Minibinder changes against a cystatin domain-containing protein from Mola mola

A tryptophan in a short helix near the target's C-terminus is the most distinctive residue of this site. The site also takes in a leucine-rich N-terminal helix and neighbouring strands and loops. The target is a cystatin domain-containing protein from Mola mola, possibly just one domain of it, and the binder is a helical design of 80 residues. All structures and effects here come from structure prediction, with no binding measured.

Target sequence: MGVKILRLVSLLALLGKNNCLVGSKHGSVLPGAPINISRDDAGLKQVVLNATYYYNNRSNDAFLFKPAGILSAQRQVVKGIKYLVDFEISRTVCHKRNNRKNLTTCDFQPEGHLHQTLRCHHEVWLIPWENIAKTKVLFCRS

Starting binder sequence: ESIMEKLYKLYEKYKNMKSLKEFKDFLEDAAKILDEFEKNGGKEDGFTIEEVELLIKDIFLSSQESKEEARKFVQEFLNQ

A model of the two together, with the target as the first chain:
């Protein structure tokens, strides 16, 4: 039995055990606890982009907003993958009525009265192999 | 091939797993994924090895009707 198989079996053998006391709130990183992830994480960019489309679809603004930067992010593997992301979106020059969904071609508004950046918090639960995505939280404020 | 594509294939192959032979095959395929993951530096696509192991656990649990049945399955494997 290989080392990897032994490790997997050990993990699976803990199913249903009362090991909740193993996890401390004193800053220990637990299996399945949220961890901080890089702002450059490849999966994170898509999460933020999808949240921005969700915001634009619900917004009454005349222009589309586009991701402007990621402030912080966490990932948690519990039942699938949960992301918790703080990020910014900024108004673009693309009119909501007249434009397609591709935000990458939309330039940000120049500095002036139409320039606006919103700070957003997003929590989403993903089960990729079942094609499940559930937005738990999304709010943006100036 | 990304780690998530490898995990998706693992899920599709074993989502209806019922036998100890299938469980042994699942463990071997999952171990191969972990071996390849470590050869690639242990951080492919931004995931850690611990996260990949937990996702493999989730895939196993999704193949079982209950946590109790999953536990019995693992115990039978350990007792052979």
């Amino acid at each position: 039995m290989g080392v990897k198989i032994l490790r997997l079996v050990s993990l699976l053998a803990l199913l249903g055990k009362n090991n909740c006391l193993v996890g401390s709130k004193h800053g220990s990183v637990l299996p399945g606890a949220p961890i901080n992830i890089s702002r450059d994480d490849a999966g994170l960019k898509q999460v933020v982009l999808n949240a921005t489309y969700y915001y634009n679809n619900r917004s009454n603004d005349a222009f589309l907003f586009k991701p402007a930067g990621i402030l912080s992010a966490q990932r948690q593997v519990v039942k699938g993958i949960k992301y918790l992301v703080d990020f910014e979106i900024s108004r673009t020059v693309c009119h909501k009525r007249n434009n397609r969904k591709n935000l990458t071609t939309c330039d940000f508004q120049p500095e002036g009265h139409l320039h606006q950046t919103l700070r957003c918090h997003h929590e989403v639960w993903l089960i990729p192999w079942e094609n499940i995505a559930k937005t738990k939280v999304l709010f943006c404020r100036s | 091939e990304s780690i998530m594509e490898k995990l998706y294939k693992l899920y599709e192959k074993y989502k209806n797993m019922k036998s100890l032979k299938e469980f042994k095959d699942f463990l071997e395929d999952a171990a191969k994924i972990l071996d390849e993951f470590e050869k690639n530096g242990g951080k492919e696509d931004g995931f850690t090895i611990e996260e990949v192991e937990l996702l493999i656990k989730d895939i196993f649990l999704s193949s079982q009707e209950s946590k109790e049945e999953a536990r019995k399955f693992v115990q039978e494997f350990l007792n052979q």

Every change is made in the binder. Each mutant is built on the running best, initially the starting design, and compared with it.

1. Problem: Binder loop residue Gly46 hydrogen-bonds through its backbone to target Arg75. Phe60 in helix 3 lies against target Leu12 and Leu15, and Arg71 in helix 4 bonds to the Leu15 backbone. What do p.Gly46Ile, p.Phe60His and p.Arg71His do together? Solution: The mutant is predicted to impair binding severely and is dropped. It cannot be placed reliably on the target. Isoleucine may strain the loop, and histidine is more polar than phenylalanine and shorter than arginine, but no single cause is isolated.

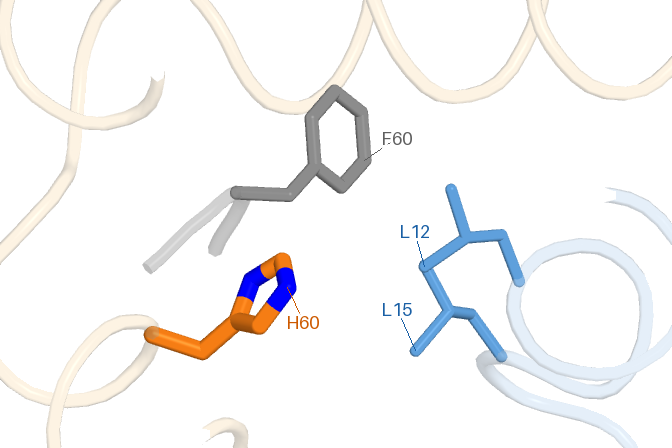
The p.Phe60His change, overlaid on the earlier pose beside target Leu12 and Leu15, with the old side chain gray, the new one orange and target residues blue. In every panel, a dashed line is a polar contact in that particular model; the text counts only contacts that most of the models share.

2. Problem: Binder Tyr11 in helix 1 rests on target Trp129, and Leu27 in helix 2 on target Ile5, Leu8 and Val9. Asp58 in helix 3 touches target Lys79 and bonds to the Gly80 backbone. How do p.Tyr11Trp, p.Leu27Pro and p.Asp58Thr fare? Solution: They are predicted to impair binding greatly and are discarded. No dependable pose emerges. A helix-breaking proline is a plausible culprit, though the other changes may contribute.

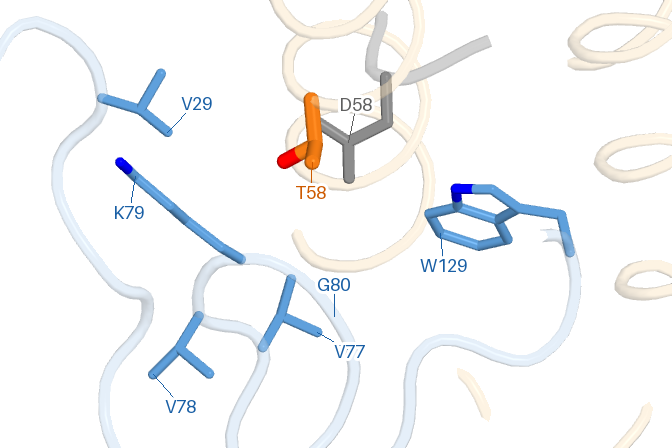
The p.Asp58Thr change, with target Val77, Val78, Lys79, Gly80 and Trp129.

3. Problem: Binder Glu69 in helix 4 has no lasting contact with the target. What does p.Glu69Asp do? Solution: Predicted binding is essentially unchanged, so the running best stands. Aspartate also stays clear of the target, while binder Leu27 loses contact with target Leu8. Keeping the same charge away from the interface probably matters little.

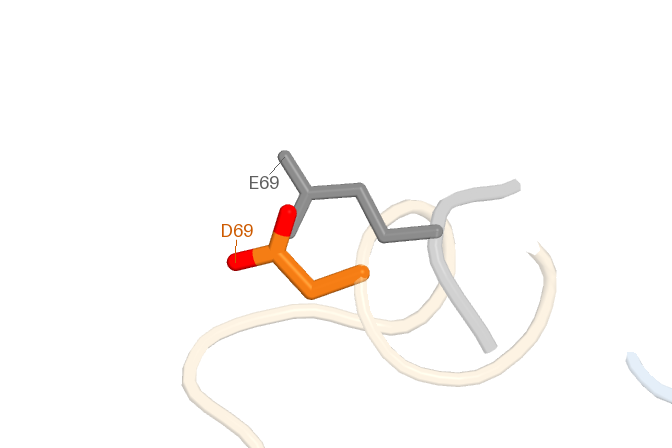
The p.Glu69Asp change, with no target residue near enough to draw.

4. Problem: Binder Lys67 in helix 4 only grazes target Gly16. What follows from the charge reversal p.Lys67Glu? Solution: Binding is predicted to stay about the same, and the mutant is not kept. Glutamate touches target Leu15 and hydrogen-bonds to the Gly16 backbone. These contacts may gain little over those it could make with water.

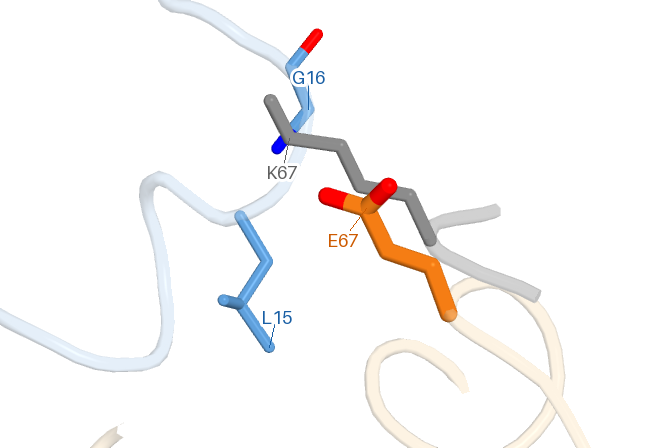
The p.Lys67Glu change, with target Leu15 and Gly16.

5. Problem: Binder Met4 in helix 1 contacts target Ile81, Pro128 and Trp129. In helix 3, Leu55 sits against target Val77, Ile81 and Trp129, and Lys57 against Leu11, Leu12 and Leu15. What comes of p.Met4Tyr, p.Leu55Tyr and p.Lys57Met? Solution: This set is predicted to impair binding sharply and is left behind. Its placement is uncertain. The tyrosines may crowd the patch around target Trp129, although their effect cannot be separated from the loss of lysine.

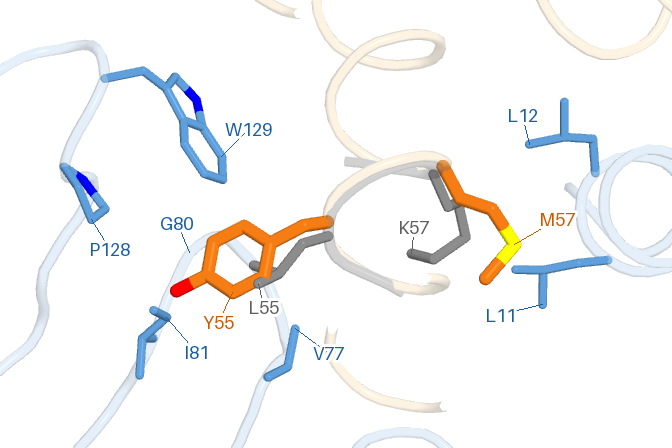
The p.Leu55Tyr and p.Lys57Met changes, overlaid on the earlier pose with target Leu11, Leu12, Val77, Ile81 and Trp129.

6. Problem: Binder Leu54 in helix 3 nestles against target Pro31 and Val77. What is the effect of p.Leu54Tyr? Solution: The change is predicted to impair binding, so leucine stays. The mutant has no trustworthy pose. A rigid ring with a polar tip may fit this nonpolar spot poorly.

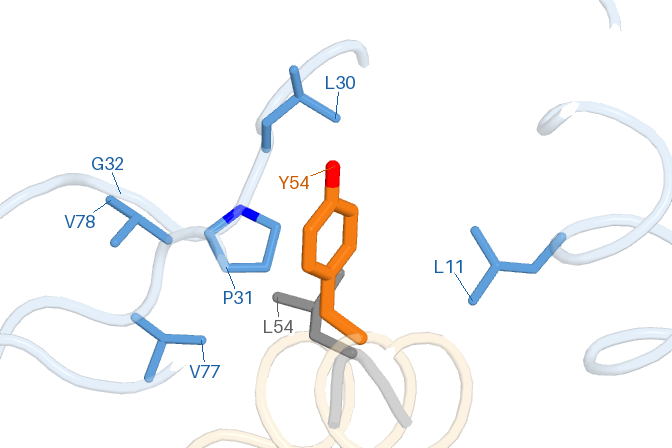
The p.Leu54Tyr change, with target Leu11, Leu30, Pro31 and Val77.

7. Problem: With binder Leu54 still against target Pro31 and Val77, how does p.Leu54Ser compare? Solution: Serine is predicted to impair binding severely and is rejected. Again the binder's position is unresolved. A small polar side chain probably leaves the hydrophobic surface uncovered, which appears costlier than excess bulk.

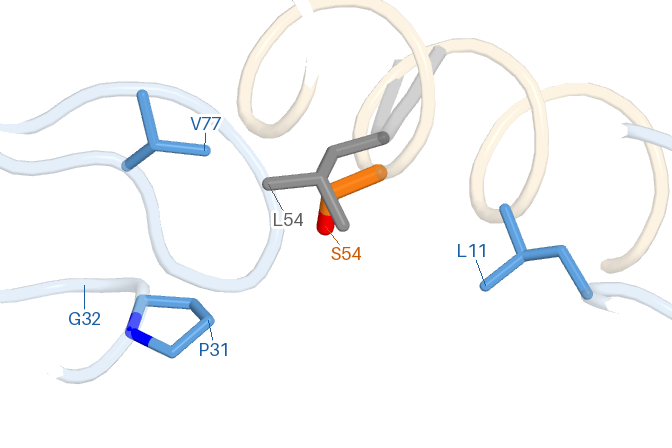
The p.Leu54Ser change, with target Leu11, Pro31, Gly32 and Val77.

8. Problem: Binder Glu51 in helix 3 forms a salt bridge with target Arg75 and touches Val77. What does p.Glu51Pro do? Solution: It is predicted to impair binding greatly and goes no further. No reliable complex is obtained. Proline removes the negative charge and may distort the helix, and either could explain the result.

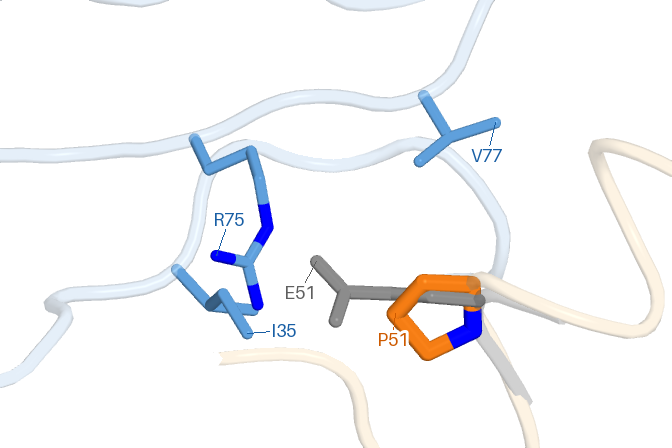
The p.Glu51Pro change, overlaid on the earlier pose with target Ile35, Arg75 and Val77.

9. Problem: Binder Glu53 in helix 3 pairs with target Arg7. In helix 4, Phe77 brushes target Val9 and Leu78 rests on it. How do p.Glu53Arg, p.Phe77Tyr and p.Leu78Trp perform? Solution: Together they are predicted to impair binding, and none is kept. Binder Arg53 and Tyr77 make no steady contact, while Trp78 still meets target Val9. Binder Leu34 and Glu38 lose packing against target Lys4, and Asp35 loses its salt bridge to it. Repulsion from target Arg7 is a likely factor, but it is not tested alone.

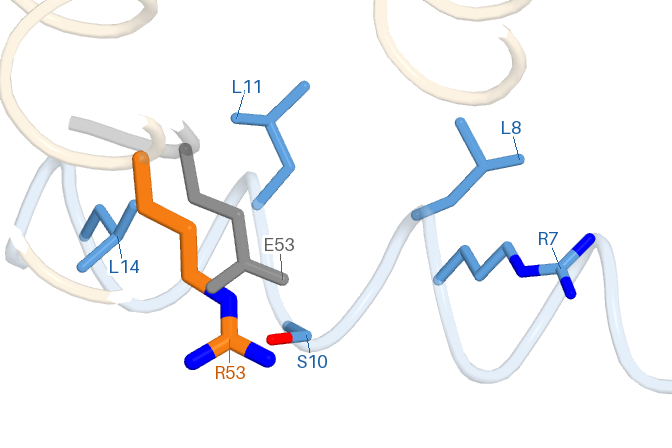
The p.Glu53Arg change, with target Arg7, Leu8, Ser10 and Leu11.

10. Problem: Binder loop residue Phe47 lies on target Arg75 and Ile81, Phe60 covers target Leu12 and Leu15, and Lys67 skims target Gly16. What results from p.Phe47Trp, p.Phe60Tyr and p.Lys67Glu? Solution: The mutant is predicted to improve binding and becomes the running best, carrying all three changes. Trp47 keeps the old partners, Tyr60 keeps target Leu12, and both Glu67 and binder Arg71 lean on target Leu15. Binder Met4 loses target Trp129, and Leu27 loses Leu8. Since p.Lys67Glu alone makes little difference, the aromatic changes may matter more, perhaps through tryptophan's broader face, but the credit cannot be assigned.

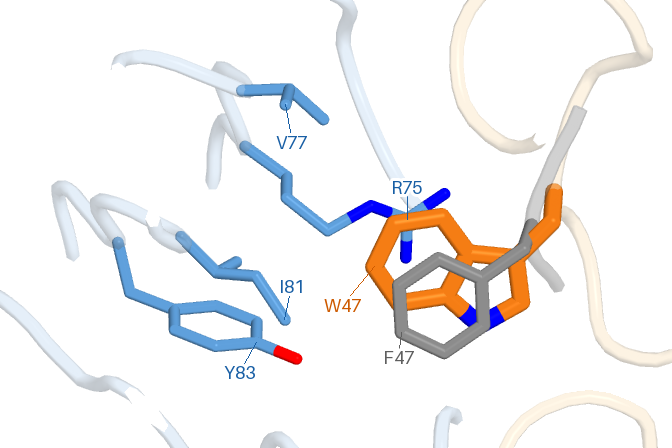
The p.Phe47Trp change, with target Arg75, Val77, Ile81 and Tyr83.

11. Problem: Binder Glu28 in helix 2 lightly touches target Met1 and Ile5. Trp47 lies on target Arg75 and Ile81, and Lys57 on Leu11 and Leu12. What do p.Glu28Met, p.Trp47Gln and p.Lys57Phe do? Solution: The combination is predicted to impair binding heavily and is dropped. The model finds no convincing placement. Losing the aromatic ring at position 47 or the flexible, charged chain at 57 could each be responsible.

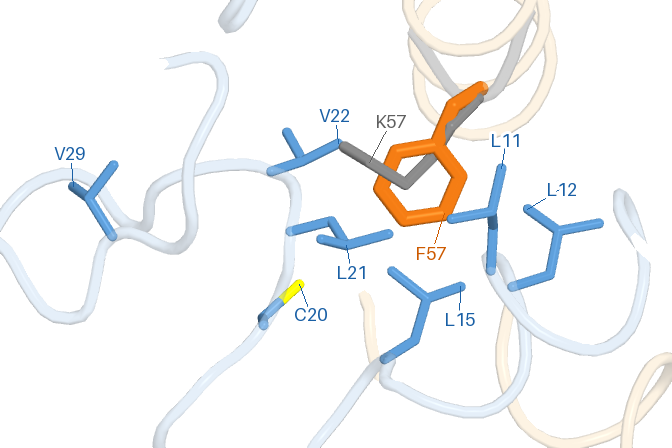
The p.Lys57Phe change, with target Leu11, Leu12, Leu15 and Val29.

12. Problem: In the running best, binder Leu54 contacts target Val77. What happens with p.Leu54Trp? Solution: Tryptophan is predicted to impair binding and is not adopted. It meets target Leu11, Leu30 and Pro31 but gives up Val77, while binder Tyr60 regains target Leu15. Together with tyrosine and serine, this suggests that the spot suits a medium-sized aliphatic side chain.

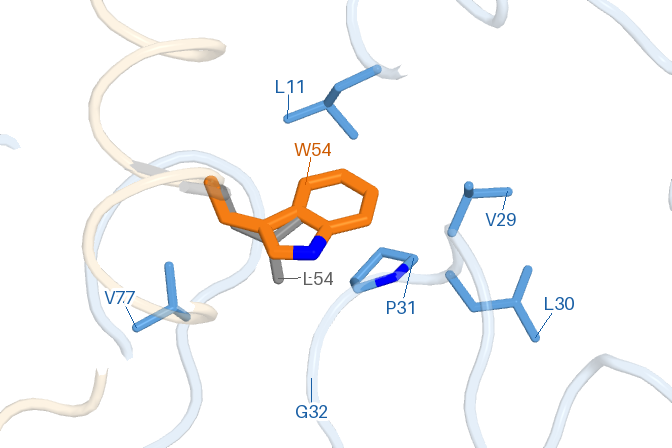
The p.Leu54Trp change, with target Leu11, Leu30, Pro31 and Val77.

13. Problem: Binder loop residue Asp45 makes only glancing contact with target Asp41. What does p.Asp45Ser do? Solution: This change is predicted to improve binding and joins the running best. Serine's contact is just as faint, but binder Asp35 now lies against target Lys4, and Tyr60 against Leu15. The local contacts do not explain the gain, though relief of repulsion between the aspartates might.

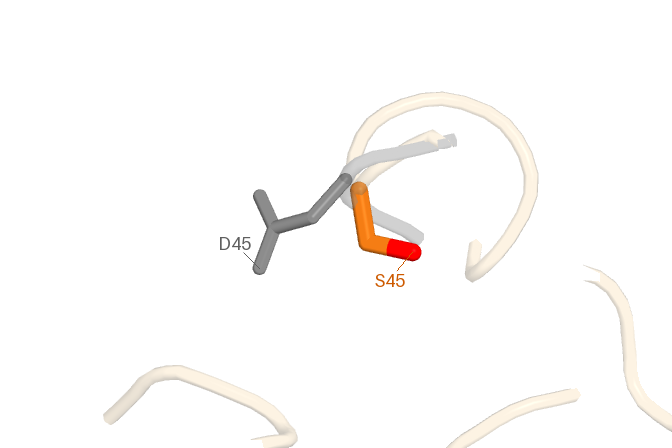
The p.Asp45Ser change, with no target residue within drawing range.

14. Problem: Binder Ser62 in helix 3 hydrogen-bonds to target Glu130. What is the effect of p.Ser62Gly? Solution: No appreciable shift in binding is predicted, and serine is retained. Glycine has no steady contact, and binder Ala31 gains packing against target Lys4 as Asp35 loses it. The serine's hydrogen bond therefore seems to be worth little in this design.

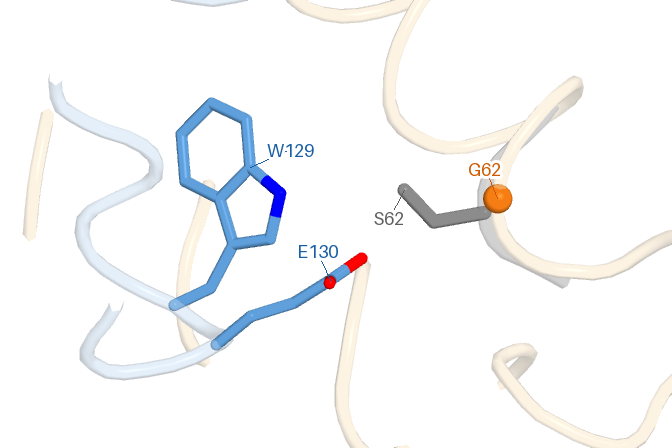
The p.Ser62Gly change, with target Trp129 and Glu130.

15. Problem: Binder Lys57 runs along target Leu11, Leu12 and Leu15. How does p.Lys57Arg fare? Solution: Arginine is predicted to improve binding greatly, giving a new running best. It keeps the leucine contacts, reaches target Val29, and hydrogen-bonds to the backbones of target Leu30 and Val78. Binder Asp58 and Ser62 also engage target Trp129. Arginine's stem probably serves the leucines as lysine's does, while its guanidinium group ties separate target loops to the binder.

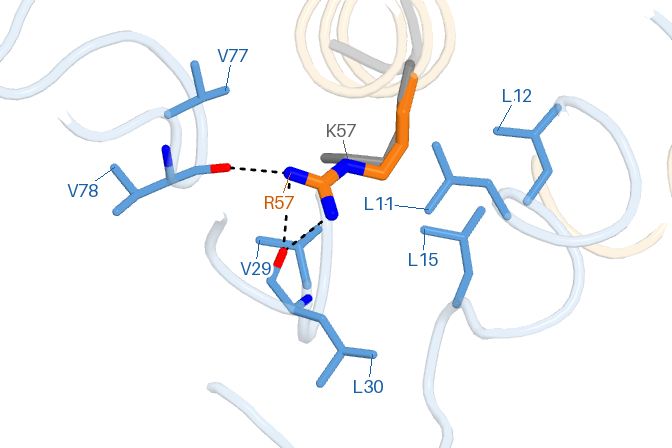
The p.Lys57Arg change, with target Leu11, Leu12, Leu15, Val29, Leu30 and Val78.

16. Problem: Binder Leu61 in helix 3 sits against target Leu15. What comes of p.Leu61Asp? Solution: It is predicted to impair binding, so leucine remains. Aspartate still touches target Leu15 and adds a salt bridge with Lys79, while binder Glu67 meets target Gly16. However, binder Asp58 and Ser62 lose target Trp129, and Arg71 loses Leu15. The new ion pair apparently fails to repay those losses and the cost of a charge beside a hydrophobic surface.

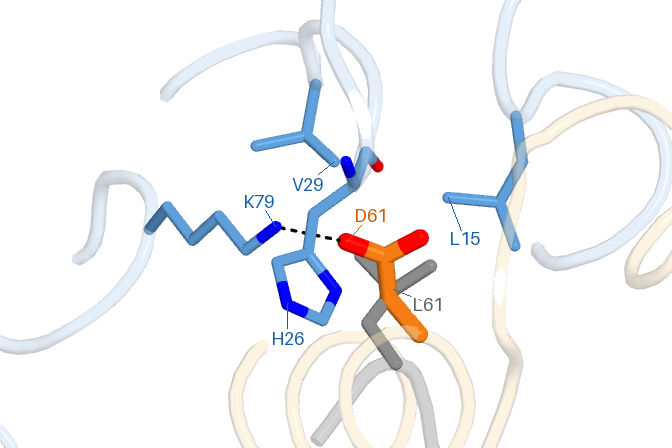
The p.Leu61Asp change, with target Leu15, His26, Val29 and Lys79.

17. Problem: Binder Lys32 in helix 2 grazes target Met1. Glu51 touches target Ile35 and Val77 and pairs with Arg75, while Leu54 contacts target Leu11 and Val77. What do p.Lys32Arg, p.Glu51Tyr and p.Leu54Asn do? Solution: The mutant is predicted to impair binding severely and is discarded. The binder shifts, with Tyr51 against target Gln46, Asn54 bonded to the target Gly43 backbone, and Arg32 still grazing Met1. Binder Gly46 and Trp47 both lose target Arg75. Losing the salt bridge and the leucine together probably unseats helix 3, consistent with the single changes at those positions.

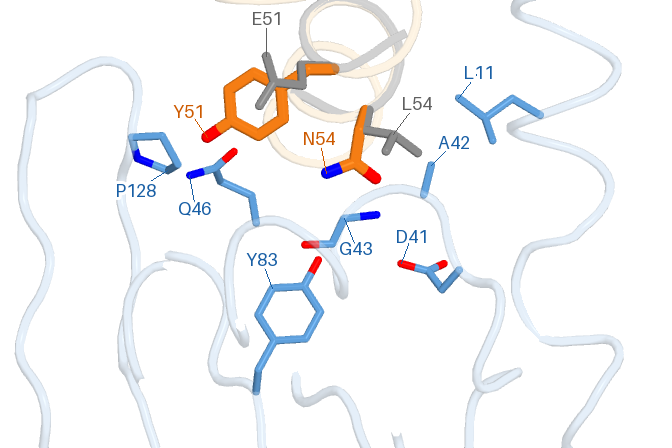
The p.Leu54Asn and p.Glu51Tyr changes, with the old binder overlaid on the new pose near target Asp41, Gly43, Gln46 and Tyr83.

The best design overall is mutant 15, which carries p.Asp45Ser, p.Phe47Trp, p.Lys57Arg, p.Phe60Tyr and p.Lys67Glu. It is predicted to improve binding greatly over the start, and its interface is modelled with confidence.

Final binder sequence: ESIMEKLYKLYEKYKNMKSLKEFKDFLEDAAKILDEFEKNGGKESGWTIEEVELLIRDIYLSSQESEEEARKFVQEFLNQ

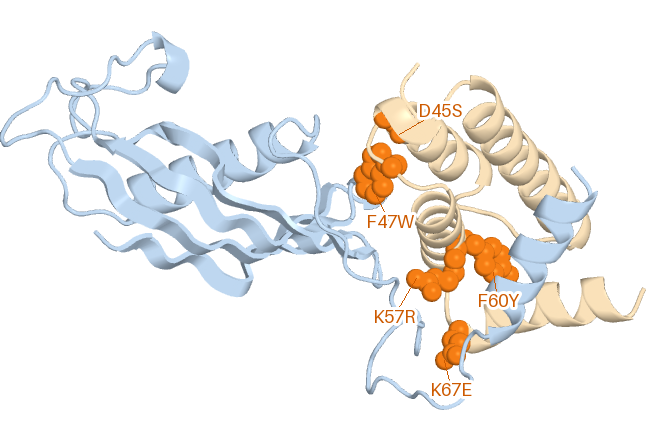
The whole final complex, with the target pale blue, the binder pale orange and side chains that differ from the start as orange spheres.

The predictions favor an interface centred on binder helix 3. The clearest preferences are for arginine at 57, spanning the target's leucines and loop backbones, and for leucine at 54 and 61, against target Val77 and Leu15 respectively. Glutamate at 51 suits target Arg75, and a neutral serine at 45 is preferred to aspartate near target Asp41.

Other features rest on modelled contacts or combined changes. Aromatic side chains at binder 47 and 60 cover target Ile81 and Leu12, while binder Tyr8, Tyr11, Leu55 and Ile59 surround target Trp129. Acidic residues at binder 35 and 38 meet target Lys4, and another at 53 meets Arg7.

The predictions argue against aromatic or small polar residues at 54, aspartate at 61 and proline in the contacting helices. They also caution against trading a well-fitted hydrophobic side chain for a salt bridge, since a new contact need not mean better predicted binding.